User: The target is a resolvase/invertase-type recombinase catalytic domain from Kribbella: MTSSELYGFLHEDAFTSARQADDARSRMAAFAERWDFRLTKVYAEVGGNASSAFEQLREAVNEHGVPVVVHSAAHLAPYGDVRTILNELEEPSGLPVMASEAY

The starting binder is a nanobody: QVQLQESGGGLVQAGGSLRLSCAASGSGFSSYIIGWYRQAPGKQRELVAVIVSTLTKYADSVKGRFTISRDNAKNTVYLQMDSLRPEDTAVYYCNAEYYLDPTLDYWGQGTQVTVSS

Predicted structure:
Amino acid sequence: MTSSELYGFLHEDAFTSARQADDARSRMAAFAERWDFRLTKVYAEVGGNASSAFEQLREAVNEHGVPVVVHSAAHLAPYGDVRTILNELEEPSGLPVMASEAY
Amino acid sequence: QVQLQESGGGLVQAGGSLRLSCAASGSGFSSYIIGWYRQAPGKQRELVAVIVSTLTKYADSVKGRFTISRDNAKNTVYLQMDSLRPEDTAVYYCNAEYYLDPTLDYWGQGTQVTVSS
């Protein structure tokens, strides 16, 4: 019935160091722990212009109806209008996209 | 600039019921993750119930006895507490955190619930 699963998304190449990327992942985990979600998969865009992680996230969200936490909504900007993308990711689970950057 | 006010606490005998309310002032409450927490003397604050959009979640110790609900028109979240036990005695806190910016994170002052045996 109700799933406590949560998928994460971030642009790993948007950070200037591996330490910043690791910190972003830790904040995402802290968000999940705070609200009793189980962070089962983090989709990370790494390198180049490839958008395969975002497309995999989109496909998985549509298939499994799992809510999403992003590092920041700004990380969705490369893929189109952010408000449209937020609404698209919300629709399968009924839960809004959440953000962990300030954690 | 969101202020949260809990109400509905008090003294009740074991097996009884109470309904807590958390009323928000300010902008829309519907964009927030809402949690009820409790803290008993000498213990760490613990998450009791969560509501985000249509999803509700409960700590194992209260599942089946407590129900969280929301009335967005009134900017109010409720915690219905049934079959109360002495171990439910605590100060209950309402917390609201904005979906897209967790720096917008607000706590109420708390309401005491005391369950006598």

Where do they meet?

Expert: The site spans the target's helical Phe31, Arg34 and Trp35, the adjoining Asp36 and Phe37, and a loop running from Gly94. All three CDRs and some framework residues take part. Numbering is sequential along each chain, not an antibody scheme. Every structure and binding verdict here comes from computation, not measurement.

User: Is I34V with Y98N harmful or helpful?

Expert: Very helpful, by prediction, so this mutant becomes the working design. Neither new side chain, in CDR1 or CDR3, holds a steady target contact, and the old ones offered little. The effect may be indirect: binder Leu100 now meets target Val97 and binder Leu47 meets target Met1, though binder Ser53 loses its hydrogen bond to the target backbone.

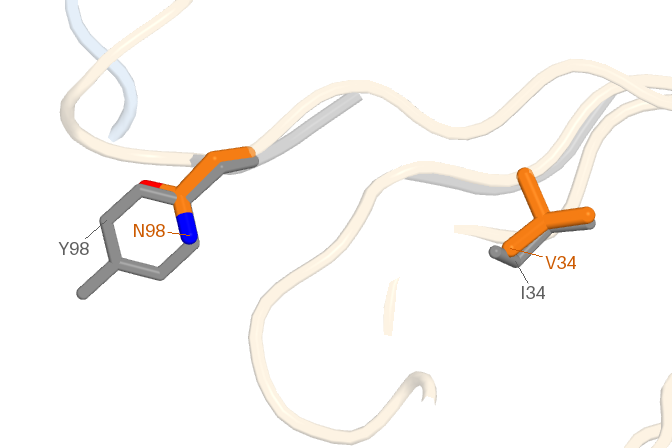
I34V and Y98N, with no target residue near enough to draw; close-ups show old side chains gray, new ones orange and target residues blue. Only one of the repeated predictions is pictured each time, with dashes for its possible hydrogen bonds; only those that persist from model to model count as bonds in the text.

User: If we introduced Y58I and Y99I, should we expect improvement?

Expert: No, expect a steep decline. Binder position 58, in CDR2, only grazes the target either way. In CDR3, Ile99 keeps the tyrosine's contacts with target Pro96 and Met98 and its backbone hydrogen bond to target Ala99. The broad ring may cover that surface better.

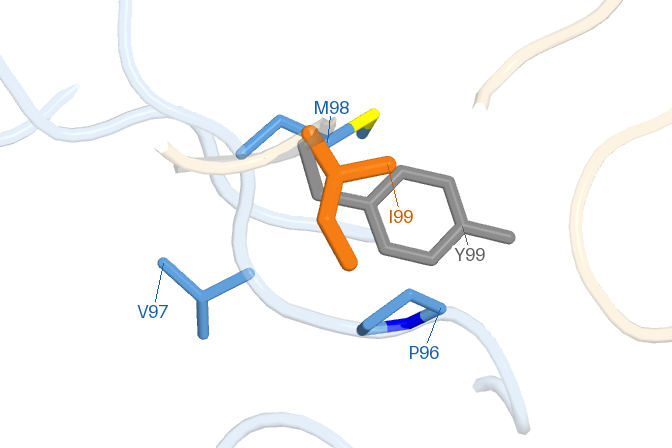
Y99I with target Pro96, Val97 and Met98.

User: Would V50W and P102F change how the working design binds?

Expert: Yes, it is predicted to bind much more weakly. In CDR2, Trp50 adds target Phe37 to the valine's Trp35 contact. In CDR3, Phe102 trades target Ala99 and Ala102 for Phe31 and Trp35. Binder Ile33 loses target Phe31 and Met98, suggesting that the new rings crowd it out.

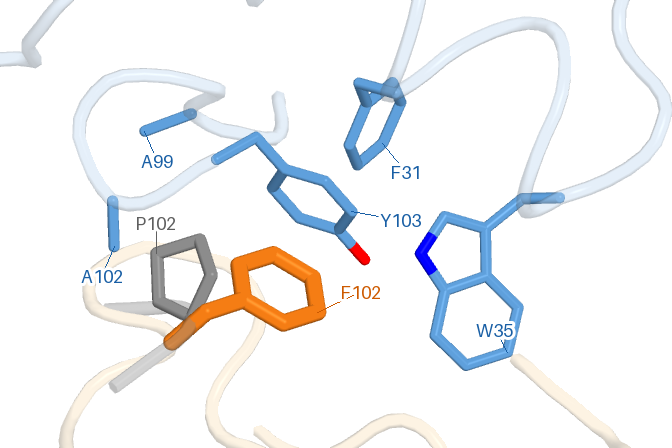
P102F with target Phe31, Trp35, Ala99, Ala102 and Tyr103.

User: After S53H and Y99A, how well does it bind?

Expert: Probably far less well. In CDR2, His53 hydrogen-bonds to the target's Gly94 backbone and rests on Leu95 and Pro96, which the serine only brushed. Binder Ala99 keeps the tyrosine's partners, but a methyl group presumably buries much less of them.

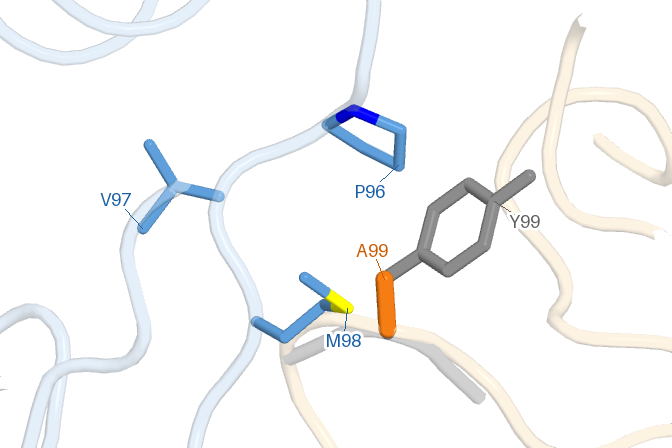
Y99A with target Pro96, Val97 and Met98.

User: Do K57L and P102L hurt or help?

Expert: They hurt badly in the prediction, which finds no reliable docking. Leucine cannot replace the hydrogen bonds from CDR2's Lys57 to target Ser4 and the Trp35 and Asp36 backbone. It also lacks the ring with which binder Pro102 probably stiffens CDR3.

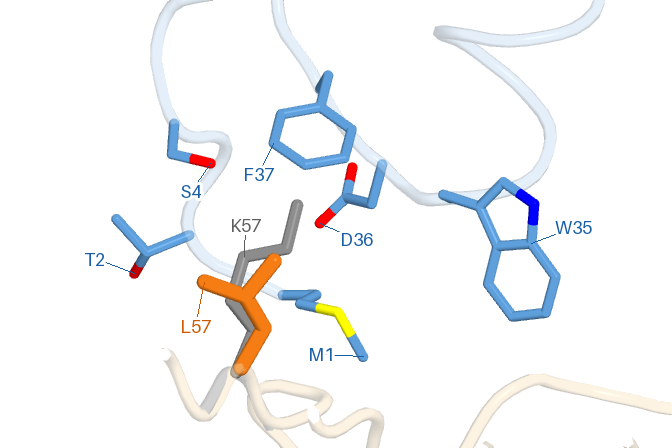
K57L, laid onto the earlier design's pose, with target Ser4, Trp35 and Asp36.

User: Should we expect a gain from Y99I and L100F?

Expert: No, expect a large loss, with the binder's placement uncertain. These CDR3 neighbours normally lie along target Pro96 through Ala99, so reshaping both may spoil the fit.

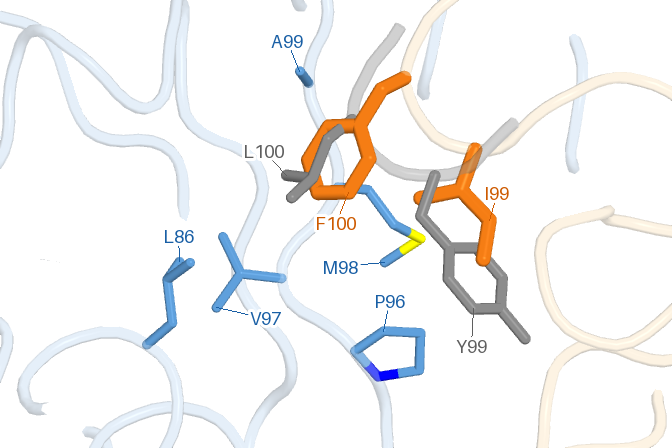
Y99I and L100F with target Leu86 and Pro96 through Ala99.

User: Would L55I and Y58H make any difference?

Expert: Yes, modelled binding is far weaker. CDR2's Leu55 touches target Phe37 and Leu95, whereas isoleucine, branching nearer the backbone, reaches only Leu95. Binder position 58 stays marginal, so the lost Phe37 contact is a plausible cause.

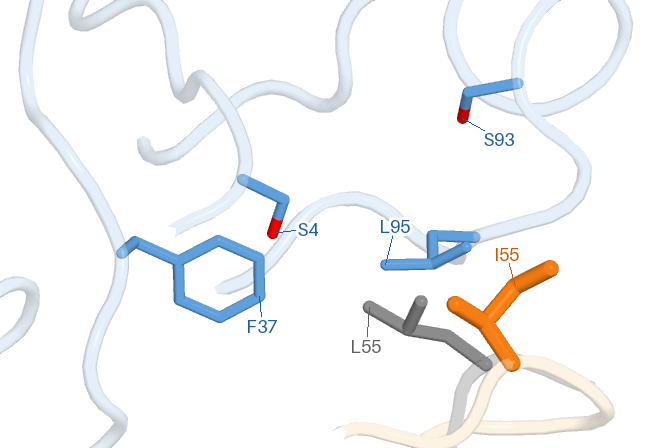
L55I with target Phe37 and Leu95.

User: How does it fare after G35S and K57H?

Expert: Probably much worse, and no trustworthy arrangement emerges. Binder Gly35, in CDR1, skims target Trp35 and may have little room for a side chain. Histidine may also be too short to make binder Lys57's hydrogen bonds.

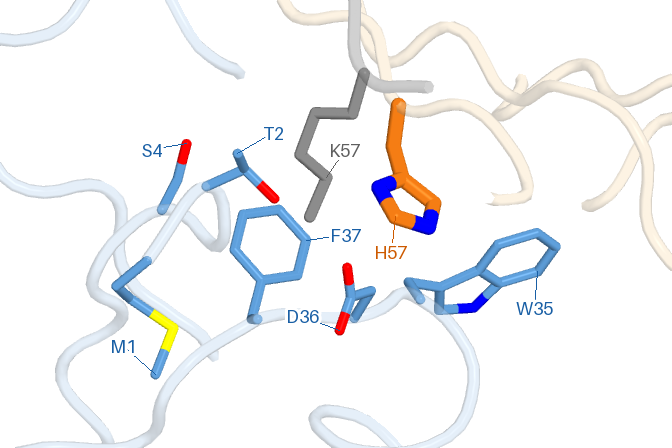
K57H with target Ser4, Trp35 and Asp36.

User: Is G35V with P102L harmful or helpful?

Expert: Very harmful, the prediction suggests, and the docking is unresolved. Valine adds bulk near target Trp35, while leucine replaces the proline nestled against target Ala99, Ala102 and Tyr103. Either could be responsible.

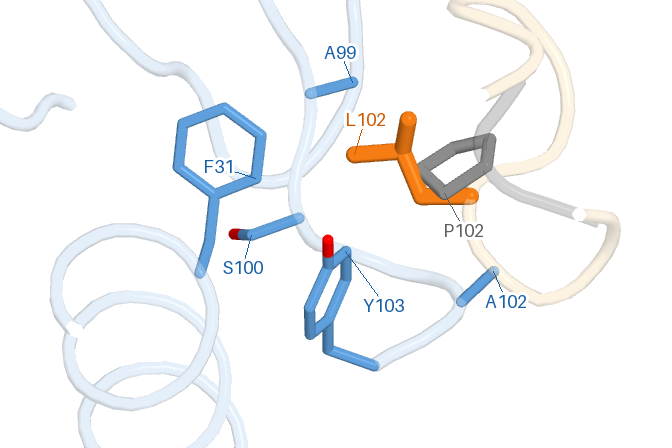
P102L, laid onto the earlier design's pose, with target Ala99, Ala102 and Tyr103.

User: If we introduced I33V and L100K, would the binder improve?

Expert: No, expect a sharp drop, without a dependable model of the complex. Valine shortens the CDR1 side chain lying among target Phe31, Trp35 and Met98. Lysine brings charge where binder Leu100 meets target Val97 and Met98. Both plausibly weaken hydrophobic packing.

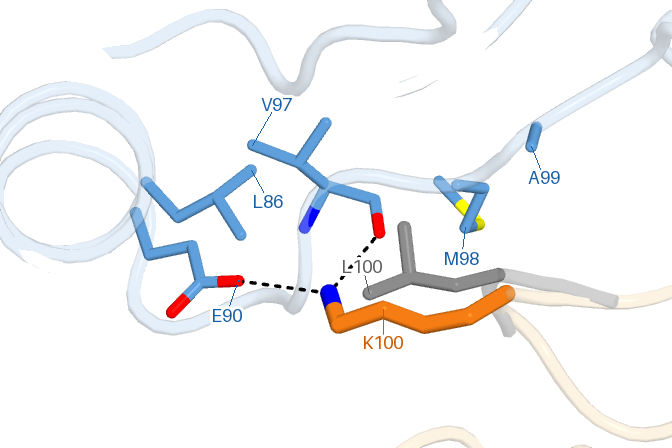
L100K with target Leu86, Glu90, Val97 and Met98.

User: Would A59L and L100F alter binding?

Expert: Yes, it is computed to be much weaker. CDR2's Leu59 loses the alanine's faint touch on target Met1. Binder Phe100 keeps target Val97 but loses Met98, as does binder Ile33, so the ring may unsettle that patch.

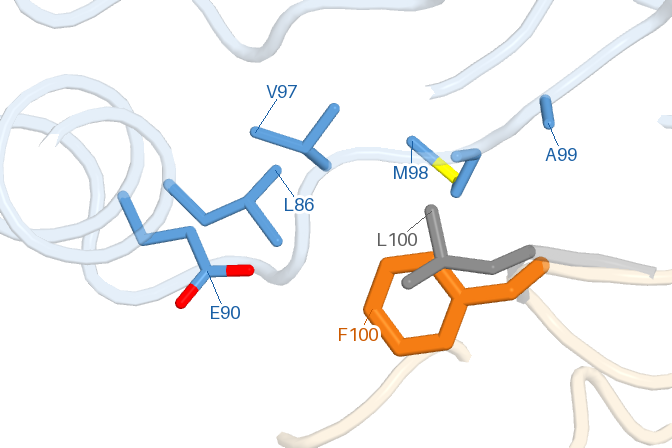
L100F with target Leu86, Val97 and Met98.

User: After I33F and T103F, how well does it bind?

Expert: Probably far less well. Binder Phe33 keeps the isoleucine's partners, and CDR3's Phe103 leans on target Glu101 and Ala102, where threonine hardly reached. But binder Leu47 loses target Trp35, and binder Lys57 loses its hydrogen bond to that residue's backbone, suggesting that added bulk shifts the interface.

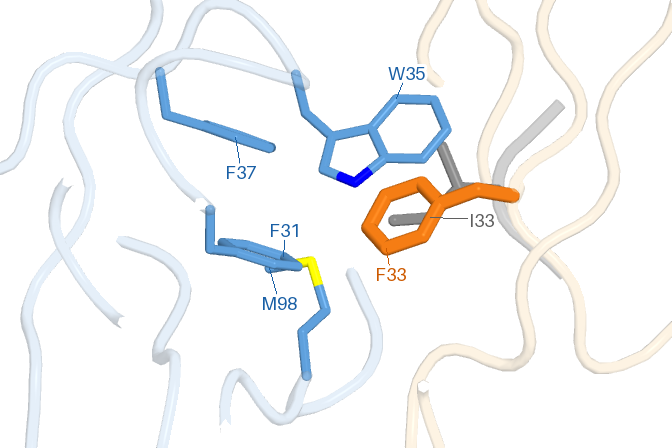
I33F with target Phe31, Trp35, Phe37 and Met98.

User: Do Y58I and Y99V hurt or help?

Expert: They are predicted to hurt, though less than Y58I with Y99I. Binder Ile58 stays peripheral and Val99 keeps the tyrosine's partners, but binder Leu47 and Lys57 again let go of target Trp35. The contacts do not explain why valine costs less than isoleucine.

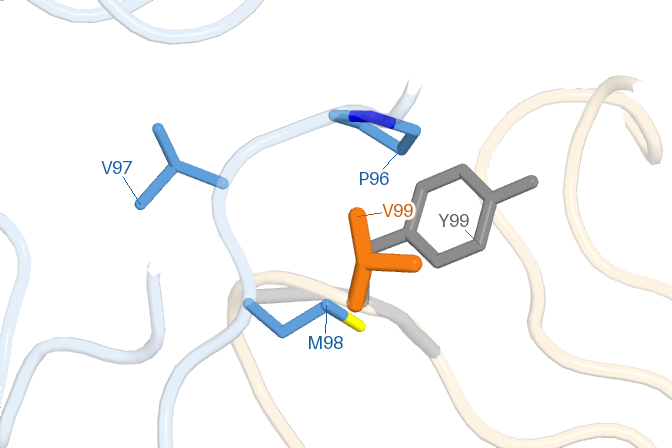
Y99V with target Pro96, Val97 and Met98.

User: Should we expect a gain from Y58E and E97Q?

Expert: Yes, improvement is expected, and both mutations join the working design. Binder Glu58 has no lasting target contact. In CDR3, Gln97 still lies against and hydrogen-bonds to target Trp35, but gives up the Arg34 salt bridge and the Tyr103 contacts. Binder Val52 gains target Phe37 and Met98. A neutral amide may be easier to bury here, though neither mutation is tested alone.

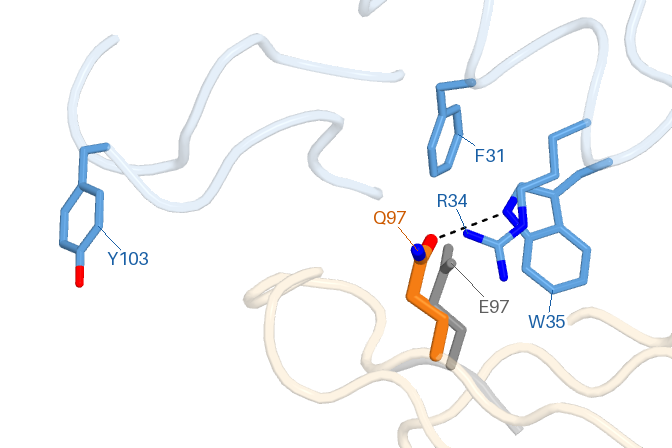
E97Q with target Phe31, Arg34, Trp35 and Tyr103.

User: Would I33N and L55S change binding from this working design?

Expert: Yes, it is predicted to weaken greatly. Binder Asn33 loses target Phe31 and Met98, binder Ser55 loses target Phe37, and binder Lys57's hydrogen bonds to the target backbone vanish. Small polar side chains seem poorly suited to this greasy surface.

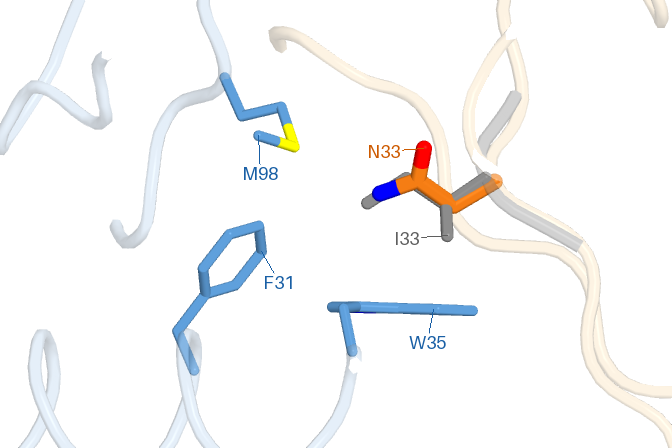
I33N with target Phe31, Trp35 and Met98.

User: How does it fare after V50W and S53F?

Expert: Probably much worse. Binder Trp50 adds target Phe37, Leu95 and a hydrogen bond to the Trp35 backbone, while binder Phe53 spreads beyond target Pro96 to Glu90 and Leu95. Yet binder Val52 and Leu55 both lose target Phe37, so the rings may displace better-fitting neighbours.

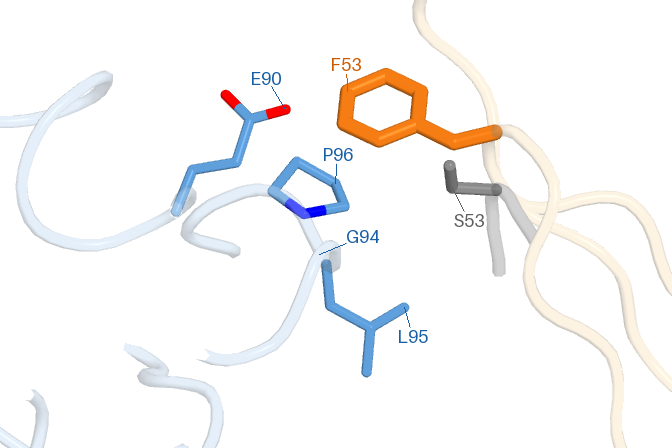
S53F with target Glu90, Leu95 and Pro96.

User: Is S53F with D101Y harmful or helpful?

Expert: Harmful, by prediction. Binder Phe53 adds target Leu95, but binder Val52 loses target Met98, perhaps nudged aside. In CDR3, Tyr101 lacks even the aspartate's glancing contact with target Ala102.

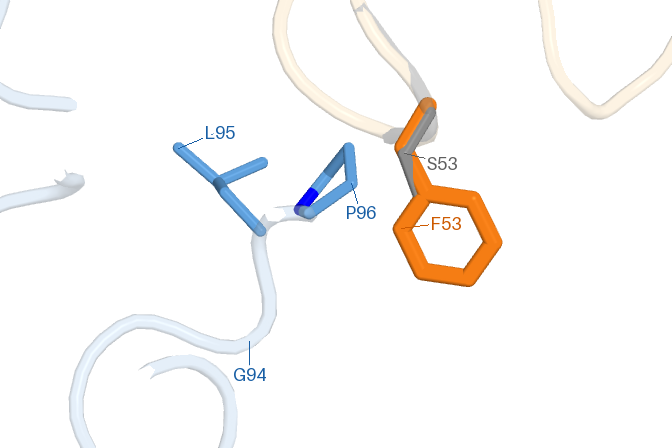
S53F with target Gly94, Leu95 and Pro96.

User: Which design is best overall?

Expert: The one carrying I34V, Y58E, E97Q and Y98N, with a confidently modelled interface and much better predicted binding than the start: QVQLQESGGGLVQAGGSLRLSCAASGSGFSSYIVGWYRQAPGKQRELVAVIVSTLTKEADSVKGRFTISRDNAKNTVYLQMDSLRPEDTAVYYCNAQNYLDPTLDYWGQGTQVTVSS

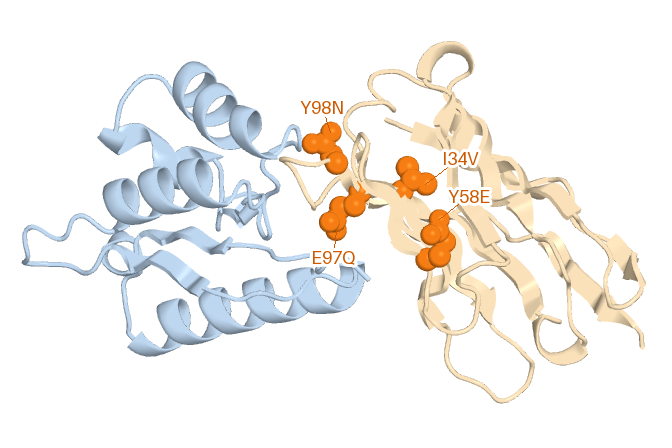
The final complex, target pale blue and binder pale orange, with side chains that differ from the start as orange spheres.

User: What does this target want from a binder?

Expert: The predictions favor moderately sized aliphatic side chains, binder Ile33, Val50, Val52 and Leu55, over the patch formed by target Phe31, Trp35, Phe37, Leu95 and Met98. Along the target's loop from Pro96 to Ala102, they favor binder Tyr99 with its backbone hydrogen bond, Leu100 and Pro102.

The favored polar anchors are binder Lys57 on the target's Trp35 and Asp36 backbone, binder Gln97 on target Trp35, and binder Asn95 and Asp105 on target Arg34. A salt bridge from binder position 97 appears dispensable.

The predictions argue against enlarging binder positions 35, 50 and 53, shrinking Tyr99, or putting bulky or polar groups at 33 and 100. Added contacts often come at a neighbour's expense. Since mutations always come in pairs here, each single-position preference remains an inference.